User: The target is a DUF1236 domain-containing protein from Hyphomicrobiales, possibly just one domain of it: MSRSSVRAVPNVNFAVRVGTAIPRSVSLHPLPPAILTVVPAYRGLQFILVGDDIVIIDPDTYEIVDVIPA

The starting binder is a nanobody, numbered sequentially along its chain: ELQLVESGGGLVQAGGSLTVSCAASGSSFRISDMGWSRQAPGKERELVAEIKIDGSTSYADTVKGRFTISRDNAKNTLYLQMNSLKPEDTAMYYCAALPFMRSNGWGFLYWGQGTQVTVSG

Co-folded model of the target and the binder:
């Protein structure tokens, strides 16, 4: 069962790599506190799902900060 | 994705103790719920212990008080300390993982190949 019922973003037309600016139309999701406890560097950041990857986004710039194959 | 390799299984006398370990490779260990399951011949696989991302744990009634699950995020390693072992604990023990947001509705996504624990006497 998904912890936040987040769905993967379909058919992305941007490169999924650190530094890519993504469209402002993409909905971002907050990281649960448990994740922030284990990865404090993600505080203030949000995420999306692309395929099987967790993609960490800066909500001010809409740039990819990290990509976690999961 | 995670690759999981169990070790530490073996033959132990009833009343004895044993620790099994699971080494994870991949980038998602510390953002995964982890668990140990076991399967004895002719029986269904049974969830024995679970440790969530936040460190909270849960146990099957049959092992509560005797088994302790733990994780070391720096070493990407999961442990199961088994004390007061009984012959009915004899089984193949499997490490399992479910990374954050990878739920498929069926529990754990990644599984190791298992390590055999045999309790004699």
């Amino acid at each position: 069962m998904s912890r936040s019922s987040v769905r993967a973003v379909p058919n992305v037309n941007f490169a999924v790599r650190v530094g890519t600016a993504i469209p402002r139309s993409v909905s971002l999701h907050p990281l649960p506190p448990a994740i922030l406890t284990v990865v404090p560097a993600y505080r203030g950041l949000q995420f999306i799902l692309v395929g099987d990857d967790i993609v960490i986004i800066d909500p001010d710039t809409y740039e990819i900060v990290d990509v976690i194959p999961a | 994705e995670l690759q999981l390799v169990e070790s530490g299984g073996g033959l132990v006398q009833a009343g004895g103790s044993l620790t099994v370990s699971c080494a994870a490779s991949g980038s998602s260990f510390r953002i995964s719920d982890m668990g140990w399951s076991r399967q004895a011949p002719g029986k269904e696989r049974e969830l024995v212990a679970e440790i969530k991302i936040d460190g909270s744990t849960s146990y099957a009634d049959t092992v509560k008080g005797r088994f302790t699950i733990s994780r070391d995020n720096a070493k990407n390693t999961l442990y199961l300390q088994m004390n007061s072992l009984k012959p009915e604990d004899t089984a193949m023990y499997y490490c399992a993982a479910l990374p954050f947001m990878r739920s498929n509705g069926w529990g754990f996504l990644y599984w190791g190949q298992g390590t055999q624990v045999t309790v004699s006497g």

What does the site look like?

Model: It is mostly hydrophobic, spanning the target's helical Ala34, Ile35 and Val38 and its strand residues Phe47, Leu49, Ile54, Ile68 and Pro69. Loop residues include Val39, the acidic Asp52 and the terminal Ala70. All structures and outcomes here are predictions, untested by experiment. Each mutant is compared with the baseline, the best design so far.

User: What does Arg102His do in the binder's CDR3?

Model: It is predicted to be very harmful. Arg102 forms a salt bridge with target Asp52 and hydrogen bonds to the backbone of Ala70. The mutant has no reliable pose, but histidine, shorter and mostly uncharged, probably cannot do both jobs.

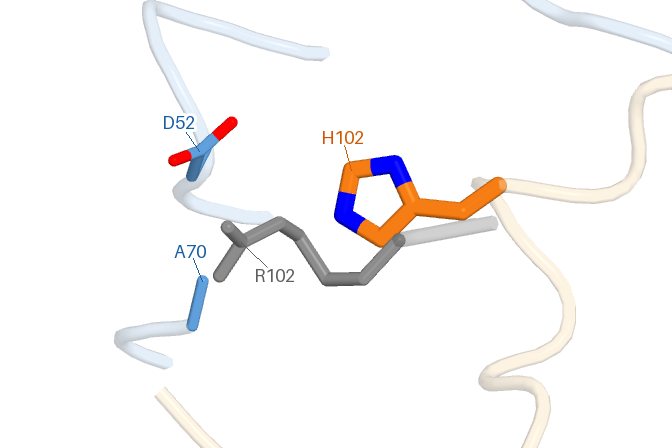
Arg102His beside target Asp52 and Ala70, with the old side chain gray, the new one orange and target residues blue. Only one of the repeated predictions is pictured each time, with dashes for its possible hydrogen bonds; the text follows the consensus of the predictions, so the two can differ.

User: And Met101Thr, next door?

Model: The calculation disfavors it. Met101 rests against target Val6, Phe47 and Leu49. Threonine's branched shape may fit poorly there, though the mutant's placement is too uncertain to tell.

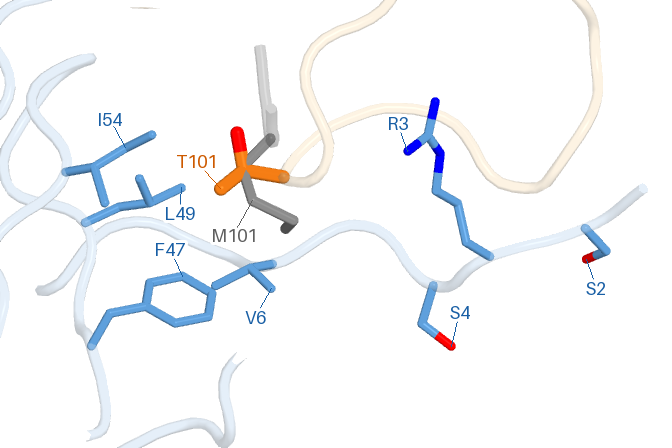
Met101Thr with target residues including Val6, Phe47 and Leu49.

User: What about Ser103Ala, also in CDR3?

Model: It is predicted to be deleterious. Ser103 only grazes target Met1, and the mutant has no dependable pose, so the contacts do not explain the loss.

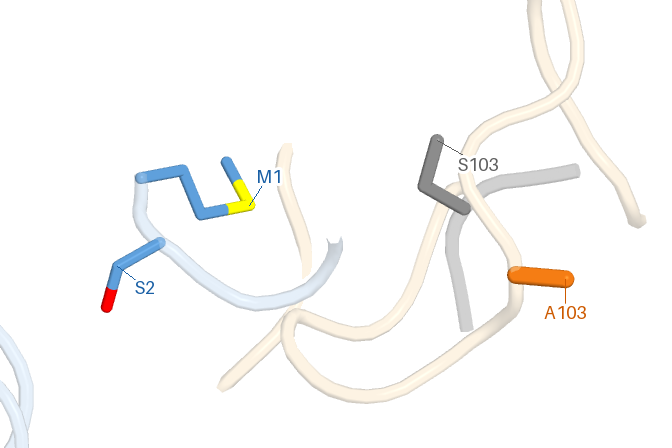
Ser103Ala near target Met1 and Ser2.

User: How does Ser27Val fare in CDR1?

Model: The modelled interface deteriorates sharply. Ser27 lightly brushes target Ile68 and Pro69. Valine adds bulk and removes a hydroxyl, and without a trustworthy pose either could be responsible.

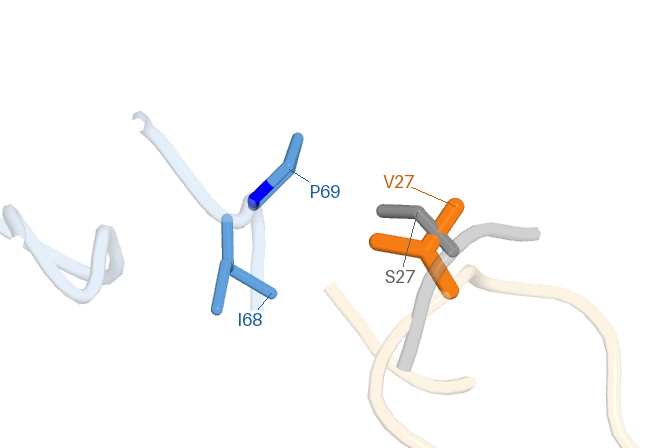
Ser27Val beside target Ile68 and Pro69.

User: And Arg30Val in the same loop?

Model: It is predicted to be very beneficial and becomes the baseline. Arginine lies against target Val39, whereas valine lightly touches both Val38 and Val39. The binder's framework residue Glu1 also gains a backbone hydrogen bond with target Ala70. A compact nonpolar group plausibly suits this greasy patch better than a long, charged one.

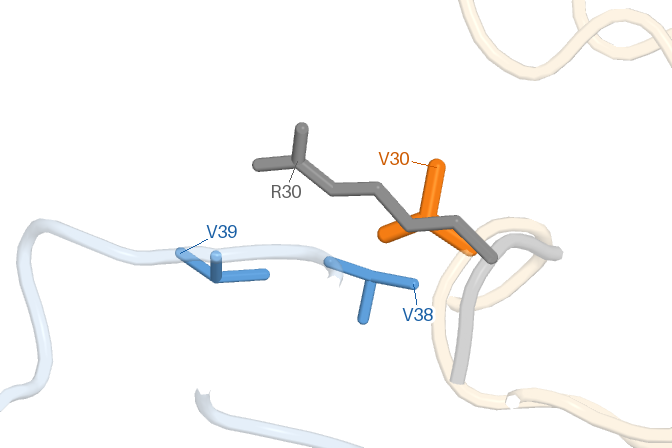
Arg30Val next to target Val38 and Val39.

User: What does Asn104Thr do in CDR3?

Model: It is predicted to be neutral and is not kept. Neither residue makes a lasting contact with the target.

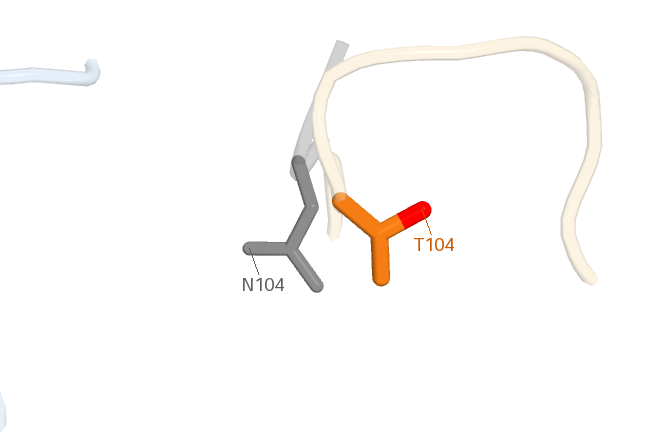
Asn104Thr, with no target residue close enough to draw.

User: How about Arg102Lys?

Model: The calculation strongly disfavors it. Lysine keeps the salt bridge to target Asp52 and still touches Ala70, but loses the packing against Asp52 and the hydrogen bond to Ala70. Binder Glu1 also loses its backbone bonds to target Pro69 and Ala70. Charge alone seems insufficient: arginine's broad guanidinium group can engage two partners at once.

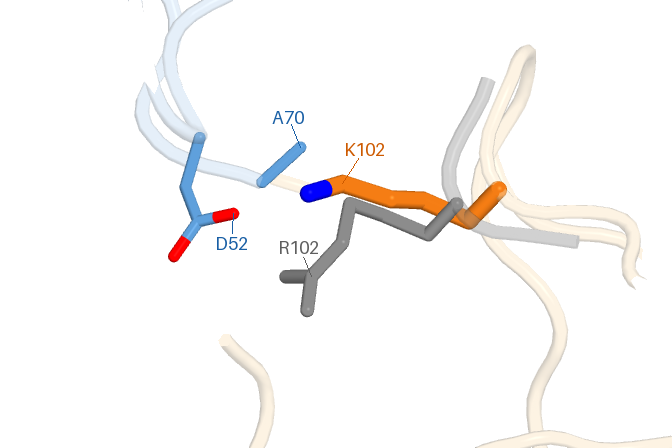
Arg102Lys with target Asp52 and Ala70.

User: And Met101Ser?

Model: The modelled interface improves, so this change joins Arg30Val in the baseline. Serine keeps contact with target Leu49 and exchanges Val6 and Phe47 for Ile54, while binder Ile31 loses its contact with target Ile68. A small, unbranched residue may settle here more easily than threonine, although that mutant has a different baseline.

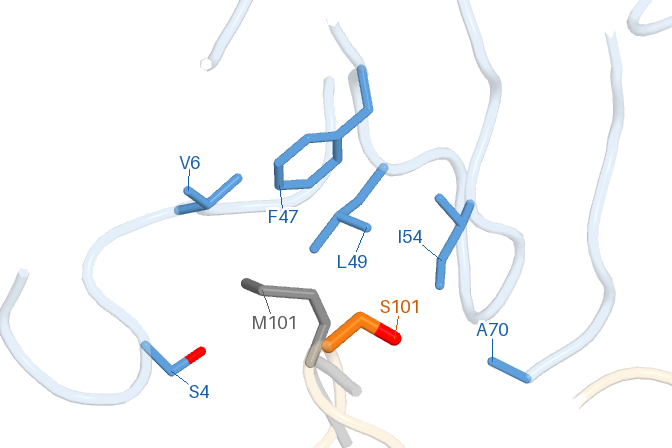
Met101Ser among target residues including Val6, Phe47, Leu49 and Ile54.

User: What happens with Ser28Val in CDR1?

Model: It is predicted to be highly deleterious. Ser28 sits against target Ala70, and the mutant cannot be placed with confidence. Valine may crowd the end of the target chain.

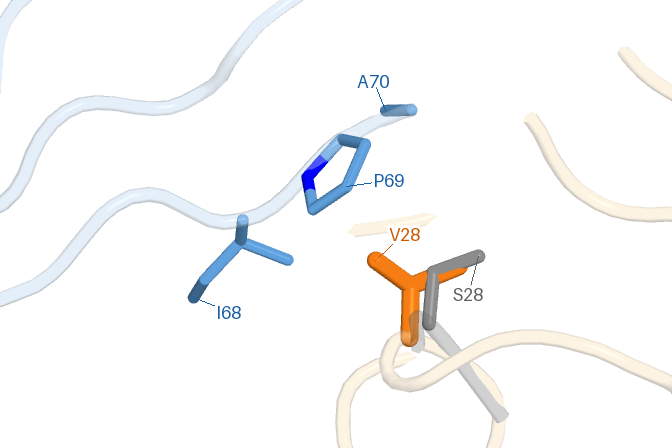
Ser28Val near target Ile68, Pro69 and Ala70.

User: And Ser27Ile?

Model: This mutant is disfavored. In the current baseline, Ser27 hydrogen bonds to the backbone of target Pro69. Isoleucine leans on target Ile68 instead, while binder Glu1 loses its bond to Pro69 and binder Ser28 its contact with Ala70. Together with valine's result, this suggests that a small polar residue fits better than a branched hydrophobic one.

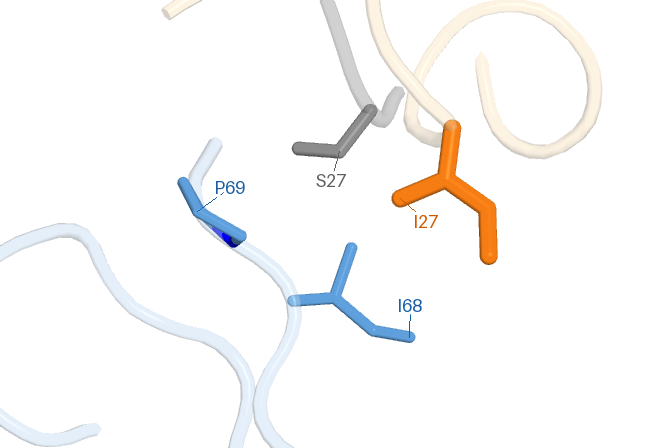
Ser27Ile alongside target Ile68 and Pro69.

User: What about Arg102Tyr?

Model: The modelled interface deteriorates badly, and no reliable pose emerges. Tyrosine has no positive charge to offer target Asp52, and its ring probably cannot reproduce arginine's hold on Ala70.

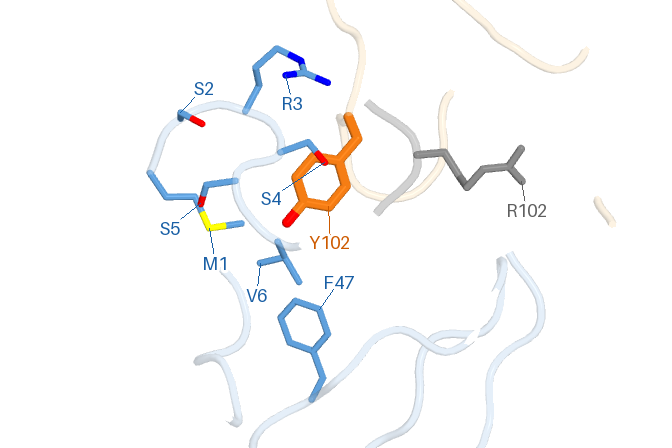
Arg102Tyr laid onto the baseline pose, with target Met1 through Val6 and Phe47.

User: How does Ser103Gly do?

Model: It is predicted to be harmless, but brings no clear gain and is not carried forward. Both residues just skim target Arg3 and Ser4. The hydroxyl thus looks dispensable, leaving alanine's earlier penalty unexplained.

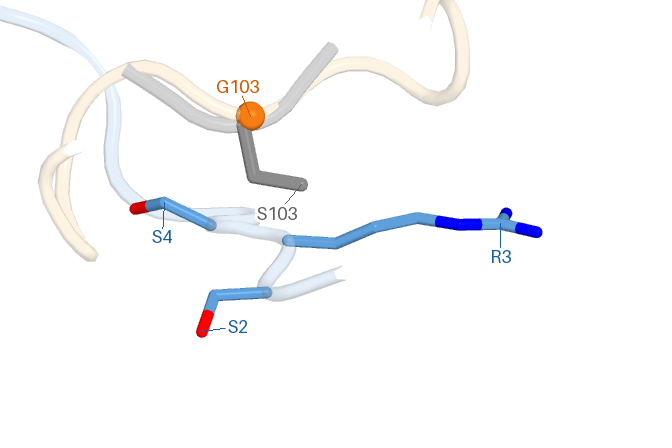
Ser103Gly near target Ser2, Arg3 and Ser4.

User: And Asn104Trp?

Model: It is strongly disfavored. Asn104 has no persistent target contact to lose, and the mutant's pose is uncertain. Since threonine is tolerated, the bulky indole may disturb the loop or its approach to the target.

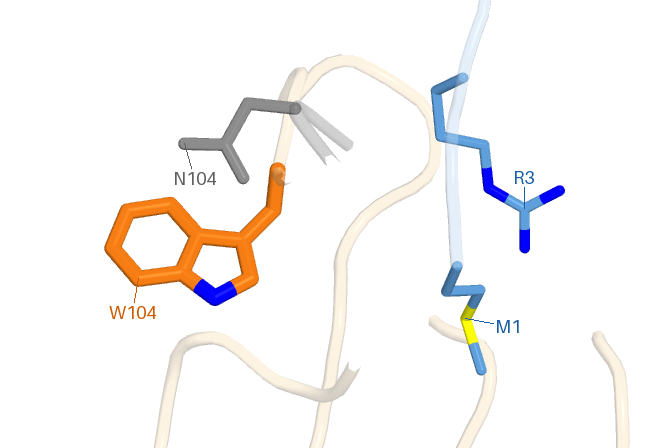
Asn104Trp with target Met1 and Arg3.

User: What does Tyr110Asp do, further along CDR3?

Model: It is predicted to be very harmful. Tyrosine hydrogen bonds to the backbone of target Ala70, while aspartate makes no stable contact, and binder Arg102 also stops packing against Ala70. Aspartate is probably too short, and it lacks tyrosine's hydroxyl donor.

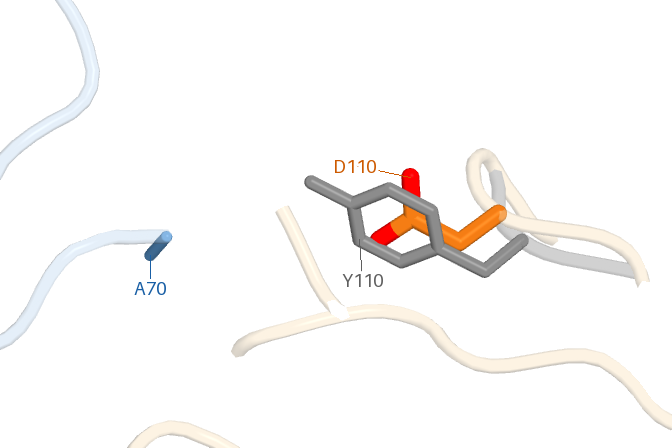
Tyr110Asp beside target Ala70.

User: How about Val30Ser?

Model: The calculation disfavors it heavily. Val30 now nestles against target Val38, whereas the serine mutant has no convincing pose. With both arginine and serine faring worse than valine, nonpolar character seems to matter here, beyond small size.

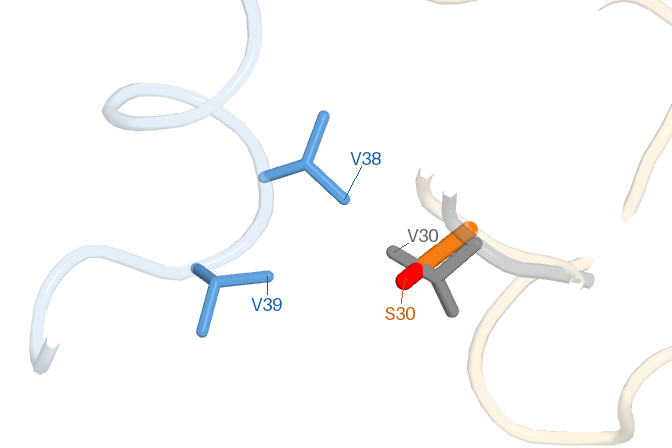
Val30Ser next to target Val38 and Val39.

User: And Pro99Ile in CDR3?

Model: The modelled interface deteriorates greatly. Pro99 contacts target Ala70, and its ring may hold the loop in shape. That remains an inference, since the mutant cannot be reliably positioned.

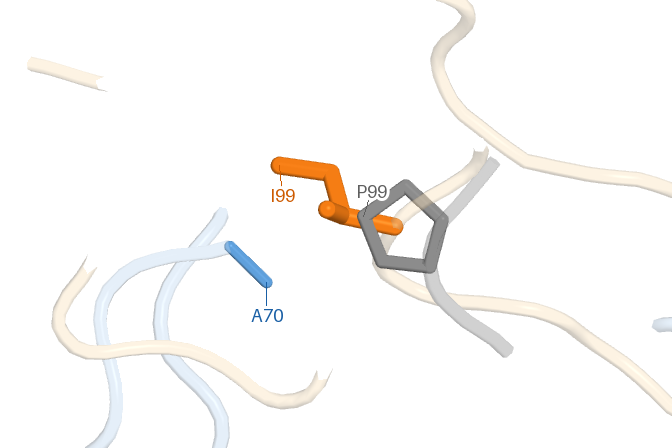
Pro99Ile laid onto the baseline pose, with target Ala70.

User: What about Trp106Gly in the same loop?

Model: It is predicted to be helpful and enters the baseline. Neither residue holds a steady target contact, but binder Phe100 gains one with target Leu31. Removing the large ring may let the loop adjust, an indirect effect.

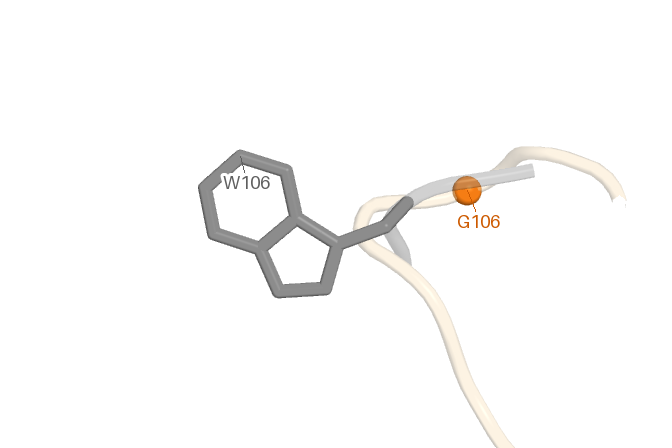
Trp106Gly, with no target residue near enough to show.

User: Which design ranks best overall?

Model: Arg30Val/Met101Ser/Trp106Gly, which the calculation favors far above the start: ELQLVESGGGLVQAGGSLTVSCAASGSSFVISDMGWSRQAPGKERELVAEIKIDGSTSYADTVKGRFTISRDNAKNTLYLQMNSLKPEDTAMYYCAALPFSRSNGGGFLYWGQGTQVTVSG

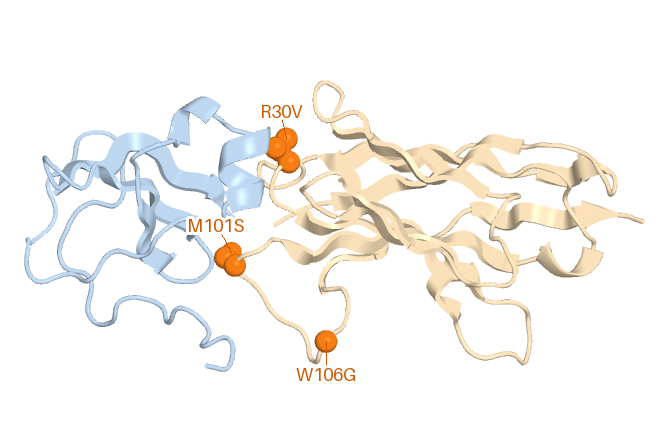
The final complex, with the target pale blue, the binder pale orange and the side chains that differ from the start as orange spheres.

User: What does this target want from a binder?

Model: The predictions favor hydrophobic cover for the site, combined with polar bonds at the end of the target chain. Binder Phe100 lies across target Leu31, Pro32, Ile35, Phe47 and Ile54, while binder Ile31 and Ile53 meet the helix, though no mutant probes these three positions. At position 30, a compact nonpolar valine is preferred against target Val38.

On the polar side, arginine at 102 links target Asp52 and Ala70, and Tyr110 adds a hydrogen bond to Ala70. The binder's Ser27, Ser28, Pro99 and Glu1 backbone complete the hold on target Pro69 and Ala70. Elsewhere in CDR3, serine is favored at 101 and glycine at 106.

The predictions argue against replacing Arg102, even with lysine, and against giving up Pro99 or Tyr110. They also disfavor branched hydrophobic residues at 27 and 28, arginine or serine at 30, threonine at 101, alanine at 103 and tryptophan at 104.